# Side-chain variants of a nanobody designed against the toxin RelE

The target is the addiction module toxin RelE from Candidatus Nomurabacteria, and the sequence used may represent one domain of the protein.

Target sequence: MLECKNMEIETVNKNIDDFLKNLEPTTNARTLRIIDFLSNYNYKLGLPYSRSLHDGLFELRIIGKKQVRIIYCFYNNKIYLLHGFVKKQNKIPKKDIDLAIERKNLLI

The site consists of a helical face bearing arginines and aromatic residues, together with nearby loops and a strand. The binder is a 123-residue nanobody (VHH), numbered sequentially along its chain rather than by an antibody scheme.

Starting binder sequence: QVQLQESGGGLVQPGGSLRLSCAASGDTSSIIAVGWYRQAPGHQRELVAVKISGLPAHYTESVKGRFTISRDNARKMVYLQMNSLKPEDTAVYYCNAESFRREYGDEYQYDYWGQGTQVTVSS

Computed backbone of the complex, before any changes:
């Protein structure tokens, strides 16, 4: 039987760590719980919690008063949280995607 | 709106069993995930079991094979069957539900928690 084991979550640098720590406490708690869902279900986690973007990037979605987004990827059997931000418009801003791509490229 | 109420906690000897119940009321059709969490004094609240619609149930390693989460949609109940209980299972157990709605083109996601029920495993 193939068991779905928790996949390790890593943040790529202090910037994403600080983003998480600076979230309002209720939003932080929801974010951490949804990050736990990601660890538990990995590739199987889908909408409304996660969706695929492009170039091996994925978007973790924390919907609430604040629209928190965490862009992440899979690498070397781990999940790397690349960039977190509060979404203020319908589309992810290009700057946030570009930053996530830059950080992903530093892993490879 | 969703309201959750746990029941079924109590004092039990090691090796014993308990069945926790969580009665859900309100807009239960919007619930996409249910779960059980626990918190012992001096510890952070931890996941015990979660069931996301369309996915298999997931259990924390320390309870796998001993605990079973289940859901009765007709009765609007969530259960946690706890077998082979150990002193380290002693905690307040919380029922959790997540709802998802789409209204006027906007997406809304809310989480709801019960008030908790005490489980004590002691001789």
């Amino acid at each position: 039987m193939l068991e779905c084991k928790n996949m390790e979550i890593e943040t790529v640098n202090k910037n994403i760590d600080d983003f998480l720590k600076n979230l309002e406490p209720t939003t932080n708690a929801r974010t951490l719980r949804i990050i736990d869902f990601l660890s538990n279900y990995n590739y199987k986690l889908g909408l409304p919690y996660s969706r695929s973007l492009h170039d091996g990037l994925f978007e973790l979605r924390i919907i609430g008063k604040k629209q928190v987004r965490i862009i992440y990827c899979f690498y070397n059997n781990k999940i790397y949280l690349l960039h977190g931000f509060v979404k203020k418009q319908n589309k992810i801003p290009k700057k946030d995607i570009d930053l996530a791509i830059e950080r992903k490229n530093l892993l490879i | 709106q969703v309201q959750l109420q746990e029941s079924g906690g109590g004092l039990v000897q090691p090796g014993g069993s308990l069945r926790l119940s969580c009665a859900a009321s309100g807009d239960t059709s919007s619930i996409i995930a249910v779960g059980w969490y626990r918190q012992a004094p001096g510890h952070q609240r931890e996941l015990v079991a979660v069931k996301i619609s369309g996915l298999p149930a997931h259990y924390t390693e320390s309870v796998k094979g001993r605990f079973t989460i289940s859901r009765d949609n007709a009765r609007k109940m969530v259960y946690l069957q706890m077998n082979s209980l150990k002193p380290e299972d002693t905690a307040v157990y919380y029922c959790n539900a997540e709802s998802f709605r789409r209204e006027y083109g906007d997406e809304y996601q809310y989480d709801y928690w019960g008030q908790g029920t005490q489980v004590t495993v002691s001789s």

In the starting model, the binder's CDR2 lies against target F37, Y41 and Y49. Its CDR3 meets target R30, R33, P48, R61 and I63, and CDR1 contributes a contact from I32 to target P48 and Y49. All structures and binding effects described here are computed estimates that await experimental testing. Each variant is built on, and compared with, the best design so far, called the working design.

## 1. H58S

All told, the H58S variant is predicted to bind about as well as the starting design. Binder H58, in CDR2, hydrogen-bonds to target N6 and N40 and rests against N40 and Y41. Serine loses N6 but keeps the other contacts and adds a hydrogen bond to the N40 backbone, while binder I52 gains a backbone hydrogen bond to Y41. A small polar group appears sufficient here, but without an advantage it is not retained.

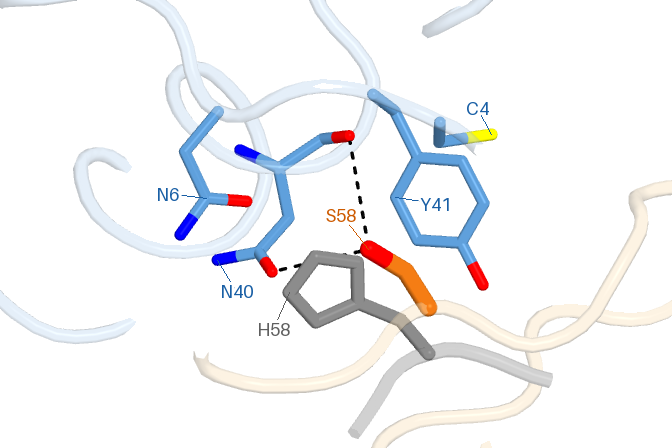
H58S with target C4, N6, N40 and Y41; in all close-ups the old side chain is gray, the new one orange and target residues blue. Only one of the repeated predictions is pictured each time, with dashes for its possible hydrogen bonds; only those that persist from model to model count as bonds in the text.

## 2. P56A

P56A makes no appreciable difference to predicted binding. This CDR2 residue hydrogen-bonds to target Y41 through its backbone, and alanine does the same. The proline ring therefore seems dispensable for that bond. The working design keeps P56.

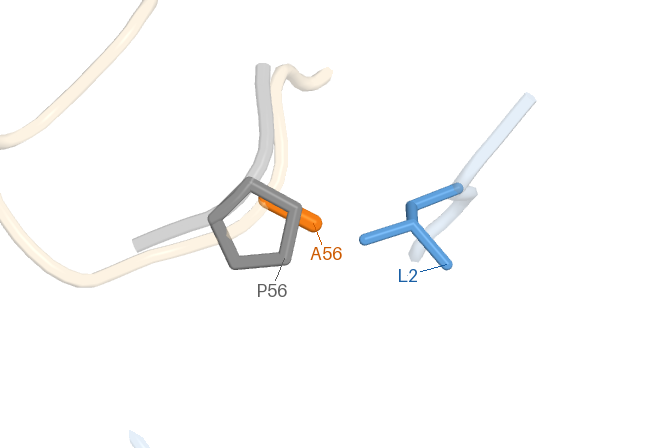
P56A, shown with target L2.

## 3. A57P

With A57P in place, modelled binding is about the same as for the working design. Alanine and proline alike only graze target Y41 from this CDR2 position. The loop apparently accepts the more rigid residue without profiting from it, and A57 stays.

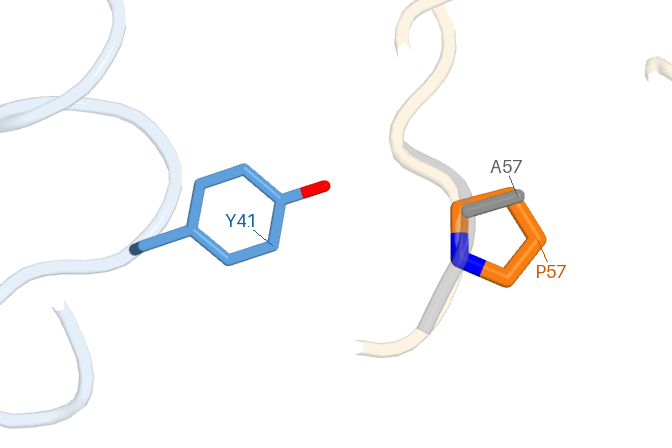
A57P, shown with target Y41.

## 4. I52N

In the I52N variant, predicted recognition of the target is far poorer. Binder I52, in CDR2, nestles against the rings of target F37, Y41 and Y49, whereas the asparagine variant cannot be placed reliably on the target. An amide is probably a poor substitute for a hydrocarbon side chain in this aromatic patch, where it would be costly to bury. I52 is kept.

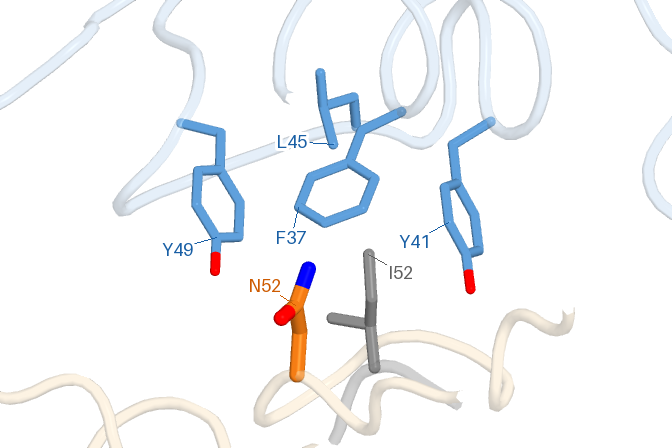
I52N, shown with target F37, Y41, L45 and Y49.

## 5. F100L

Introduced into the working design, F100L loosens predicted binding. Leucine preserves the contact this CDR3 residue makes with target P48, but its neighbours change. Binder E98 loses its salt bridge to target R33, and binder E107 loses its hold on R61 and I63. A new main-chain hydrogen bond between binder Q109 and target I63 does not make up for this. The phenyl ring may help position the loop, and it is retained.

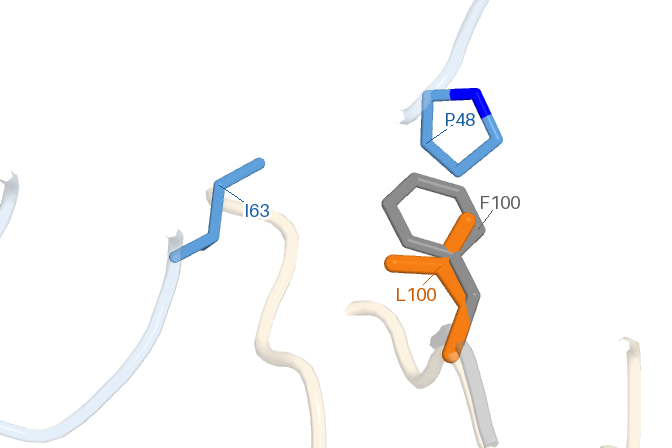
F100L, shown with target P48 and I63.

## 6. D111I

Against the working design, D111I is computed to be far worse. Binder D111, in CDR3, forms salt bridges with target R30 and R33 and lies against R33. The isoleucine variant yields no trustworthy binding arrangement, plausibly because a hydrocarbon cannot balance the positive charge of these arginines. The aspartate stays.

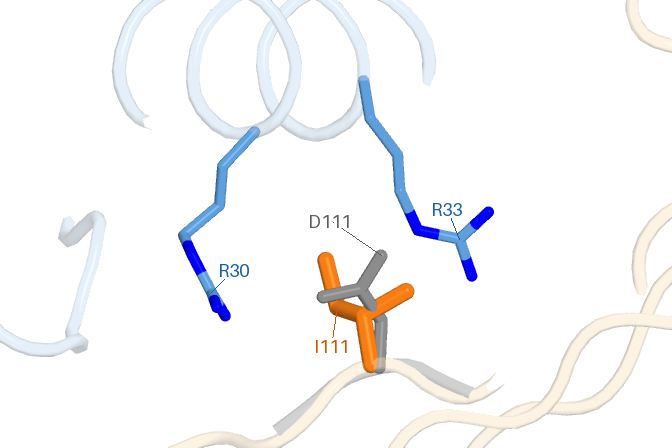
D111I, shown with target R30 and R33.

## 7. I52T

Overall, the I52T variant is predicted to bind much more weakly, and it is discarded. Its position on the target is uncertain, so new contacts cannot be assigned. Threonine shares the branched shape of isoleucine but is shorter and carries a hydroxyl. Branching alone thus seems insufficient against target F37, Y41 and Y49.

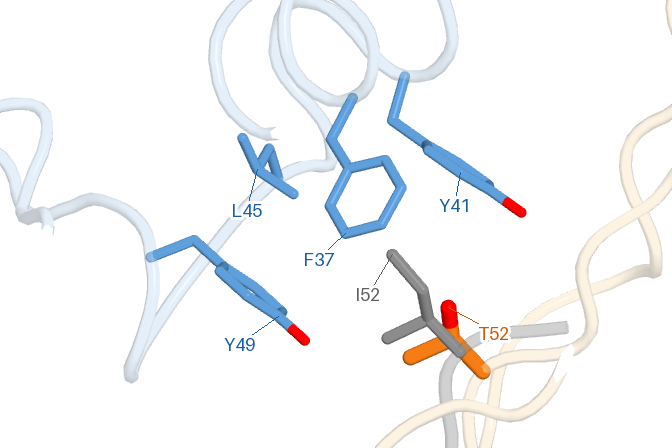
I52T laid onto the earlier design's pose, with target F37, Y41, L45 and Y49.

## 8. Q109K

Q109K makes the binder a better predicted partner for the target. Binder Q109, in CDR3, contacts target I63; lysine keeps this contact and also lies along R30, although that brings like charges together. Elsewhere, binder L55, P56 and F100 gain packing against target K44, Y41 and Y49, respectively. Binder I32 loses Y49, V50 loses Y41, and H58 loses its hydrogen bond to N6.

The long aliphatic stem of lysine may add enough packing to outweigh the repulsion, though so many shifts leave the cause uncertain. Q109K becomes the working design.

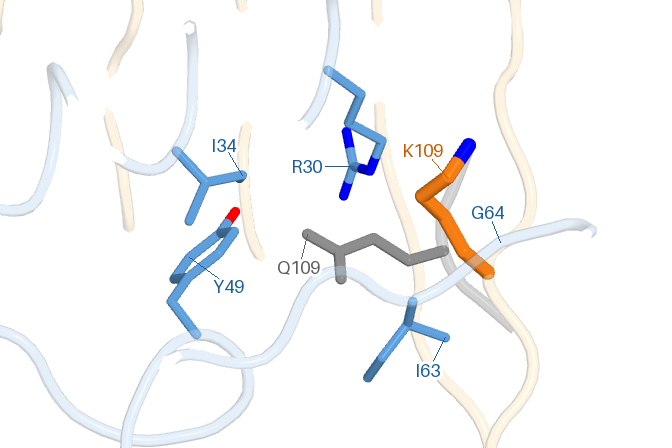
Q109K, shown with target R30, I34, Y49, I63 and G64.

## 9. F100R

With F100R in place, predicted binding is far weaker than for the working design. Binder F100 now sits against target P48, Y49 and I63, and no dependable complex emerges once it is replaced. Arginine would put a charge on this largely nonpolar surface, in the vicinity of target R30, which may explain the loss. F100 remains.

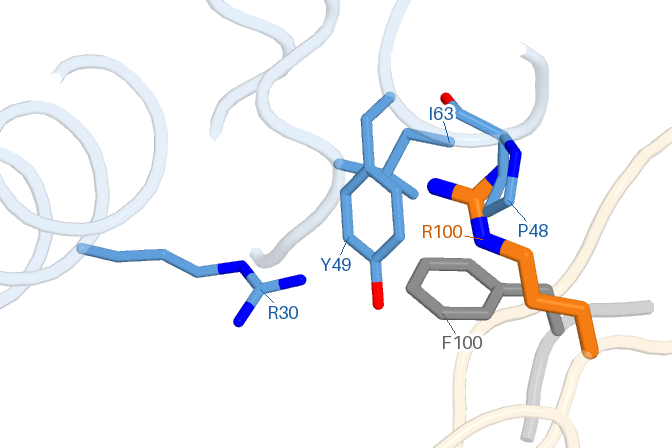
F100R laid onto the earlier design's pose, with target R30, P48, Y49 and I63.

## 10. D106T

In the D106T variant, modelled recognition is much poorer, and the mutation is dropped. Binder D106, in CDR3, makes only glancing contact with target N90, yet the threonine variant has no well-defined placement. The contacts do not explain so large an effect. A role for the aspartate in loop shape or overall charge is possible but unproven.

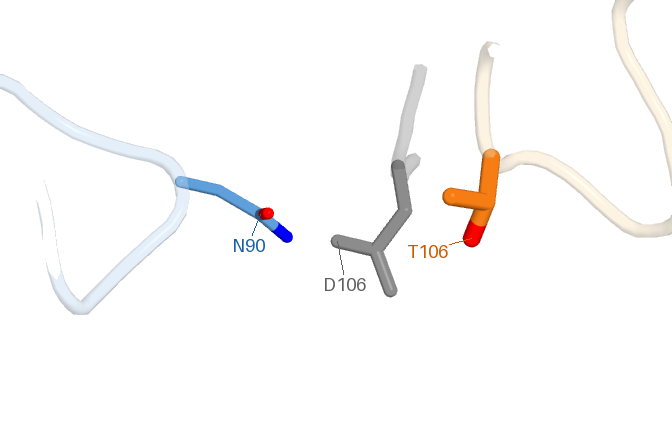
D106T laid onto the earlier design's pose, with target N90.

## 11. K109M

Engineered into the working design, K109M tightens predicted binding. Lysine lies against target R30 and I63, whereas methionine fits against P48, Y49 and I63. Binder I32 and E98 gain packing against Y49, and H58 recovers its hydrogen bond to N6. In exchange, binder P56 and F100 lose packing against Y41 and Y49, respectively, and E107 loses a backbone hydrogen bond to target Q67.

Methionine offers a long, flexible side chain without the positive charge, which likely suits this nonpolar patch beside R30. The working design now carries M109.

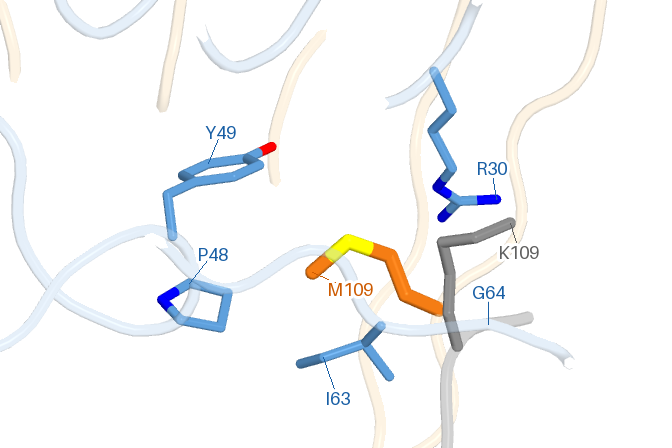
K109M, shown with target R30, P48, Y49, I63 and G64.

## 12. E107Y

Relative to the working design, E107Y is predicted to be far worse. Binder E107, in CDR3, forms a salt bridge with target R61 and rests on I63, while tyrosine merely brushes I63 and Q67. Binder E98 also loses its salt bridge to R30, although M109 gains a main-chain hydrogen bond with I63. The ring apparently offers little in return for the lost charge pairing, so E107 is kept.

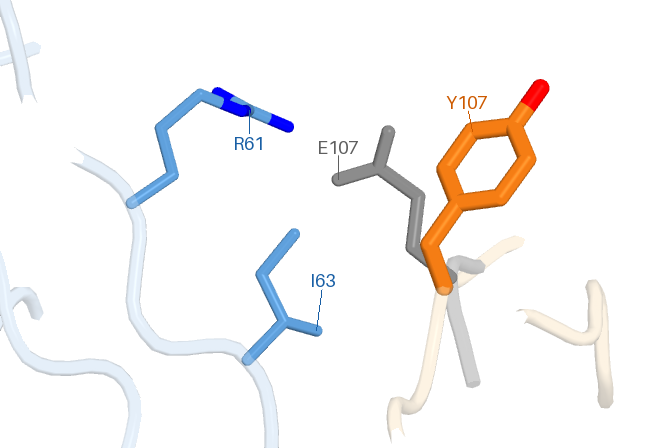
E107Y, shown with target R61 and I63.

## 13. F100L

On the M109 background, the F100L variant is again predicted to bind more weakly. Phenylalanine spans target P48 and I63, but leucine reaches only P48. Binder E98 loses its salt bridge to R30 and E107 its packing against I63, while M109 gains a main-chain hydrogen bond with I63. Disturbance of the neighbouring glutamates on either background suggests that the ring supports the arrangement of CDR3. F100 stays.

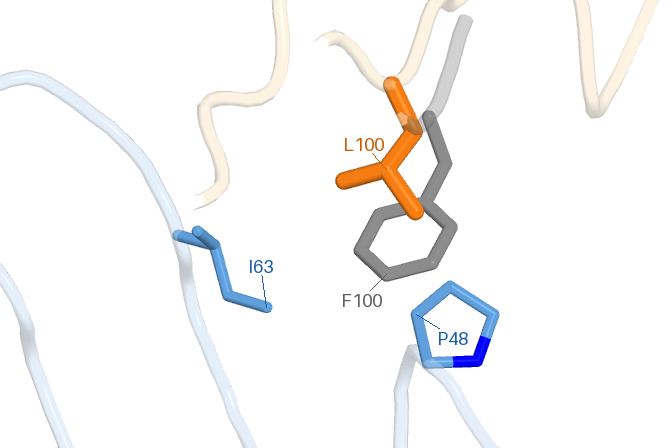
F100L in the M109 design, shown with target P48 and I63.

## 14. Y110Q

Y110Q leaves predicted binding essentially unchanged. Although it lies between binder M109 and D111 in CDR3, this position has only marginal contact with target R30 as either tyrosine or glutamine. The ring seems to contribute little to the interface, and the working design is unaltered.

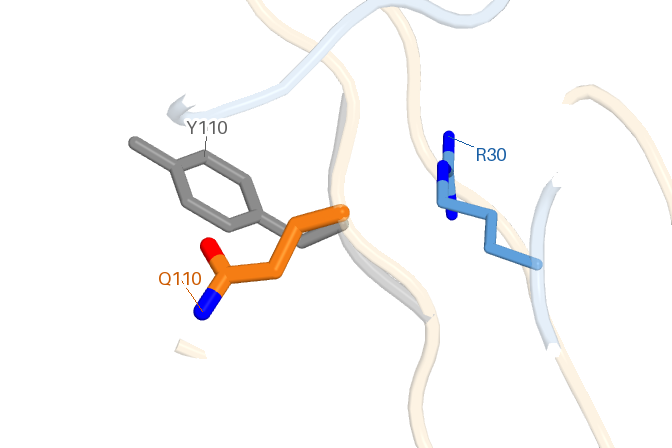
Y110Q, shown with target R30.

## 15. M109V

With M109V in place, computed binding is weaker than for the working design. Valine retains the contact with target I63 but gives up P48 and Y49. Together with the glutamine and lysine results, this suggests that the position benefits from both reach and nonpolar character, and that valine is too short. M109 is retained.

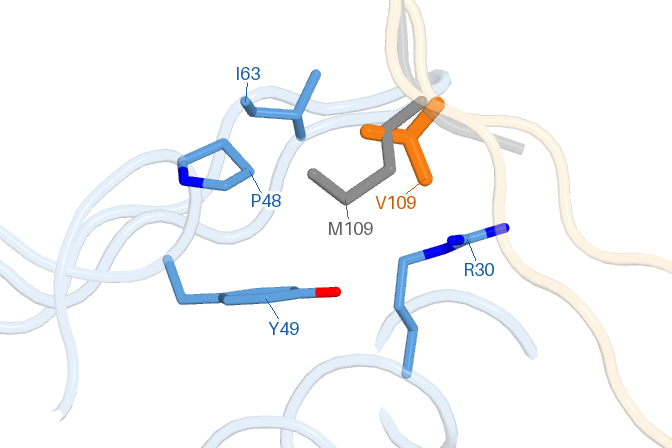
M109V, shown with target R30, P48, Y49 and I63.

## 16. E98Y

In the E98Y variant, predicted recognition falls sharply. Binder E98, in CDR3, forms salt bridges with target R30 and R33, and also hydrogen-bonds to and lies against Y49. Tyrosine instead hydrogen-bonds to R33 and contacts F37, while binder P56 picks up target C4. These contacts seem a poor exchange for a carboxylate set between the arginines and Y49, and E98 stays.

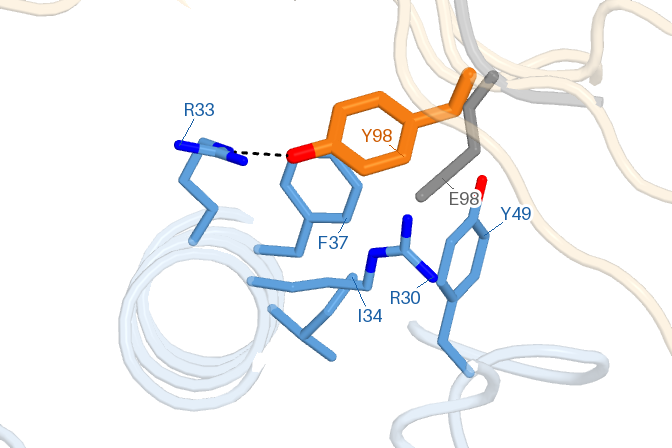
E98Y, shown with target R30, R33, I34, F37 and Y49.

## 17. Y108G

Introducing Y108G weakens predicted binding. This CDR3 residue hardly contacts target I63 before or after the mutation, so direct contacts do not account for the result. Glycine may make the loop between binder E107 and M109 more flexible. The working design keeps Y108.

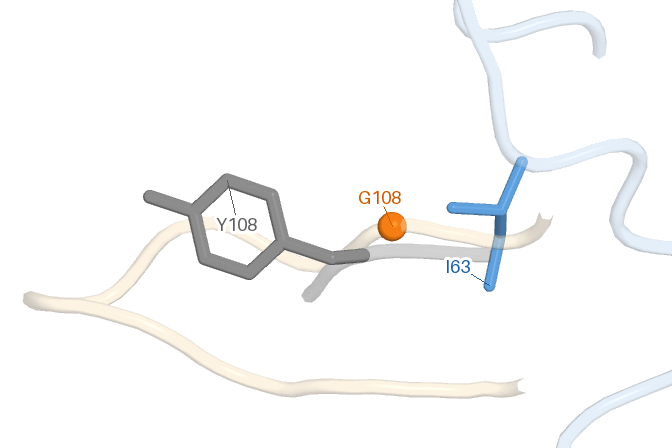
Y108G, shown with target I63.

## 18. I52G

Compared with the working design, I52G is computed to be far worse, and it is not adopted. Glycine removes the side chain that meets target F37, Y41 and Y49, and the variant finds no convincing position on the target. Asparagine, threonine and glycine all supply less nonpolar surface than isoleucine, which probably accounts for their shared outcome.

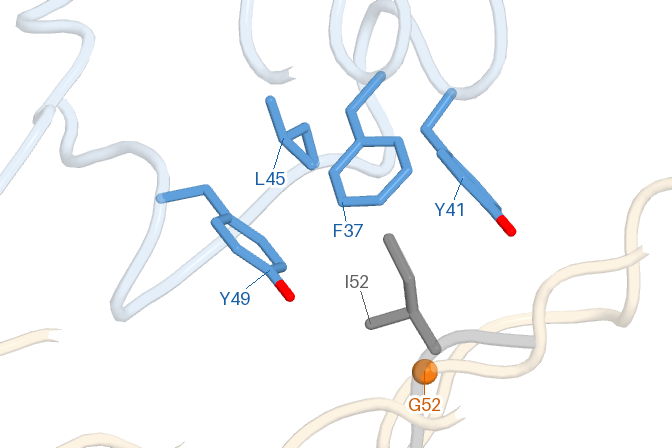
I52G, shown with target F37, Y41, L45 and Y49.

## Final design and preferences of the site

The best design is the variant from trial 11. It differs from the start only by Q109M, reached by way of lysine, and is predicted to bind better than the starting design. Its interface is modelled with moderate confidence.

Final binder sequence: QVQLQESGGGLVQPGGSLRLSCAASGDTSSIIAVGWYRQAPGHQRELVAVKISGLPAHYTESVKGRFTISRDNARKMVYLQMNSLKPEDTAVYYCNAESFRREYGDEYMYDYWGQGTQVTVSS

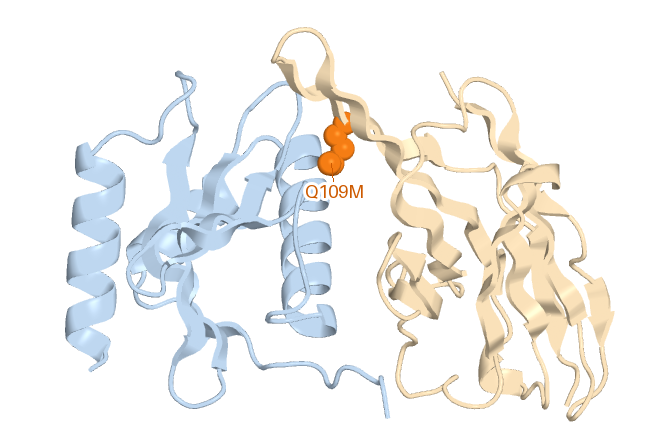
The final complex, with the target in pale blue, the binder in pale orange and the side chain that differs from the start as orange spheres.

The predictions favor nonpolar packing combined with well-placed negative charge. Binder position 52 calls for a substantial hydrophobic side chain, such as isoleucine, against target F37, Y41 and Y49. Position 100 does best with phenylalanine against P48 and I63, and position 109 with a long, uncharged methionine spanning P48, Y49 and I63. Acidic residues are favored at binder positions 98 and 111, facing target R30 and R33, and at 107, facing R61.

The predictions argue against small or polar residues at binder position 52, leucine or arginine at 100, a short side chain at 109, and trading those acidic residues for aromatic or aliphatic ones. They also favor keeping binder D106 and Y108, despite their slight contact with the target. Positions 56, 57, 58 and 110 each tolerate the substitution tested, with no predicted gain.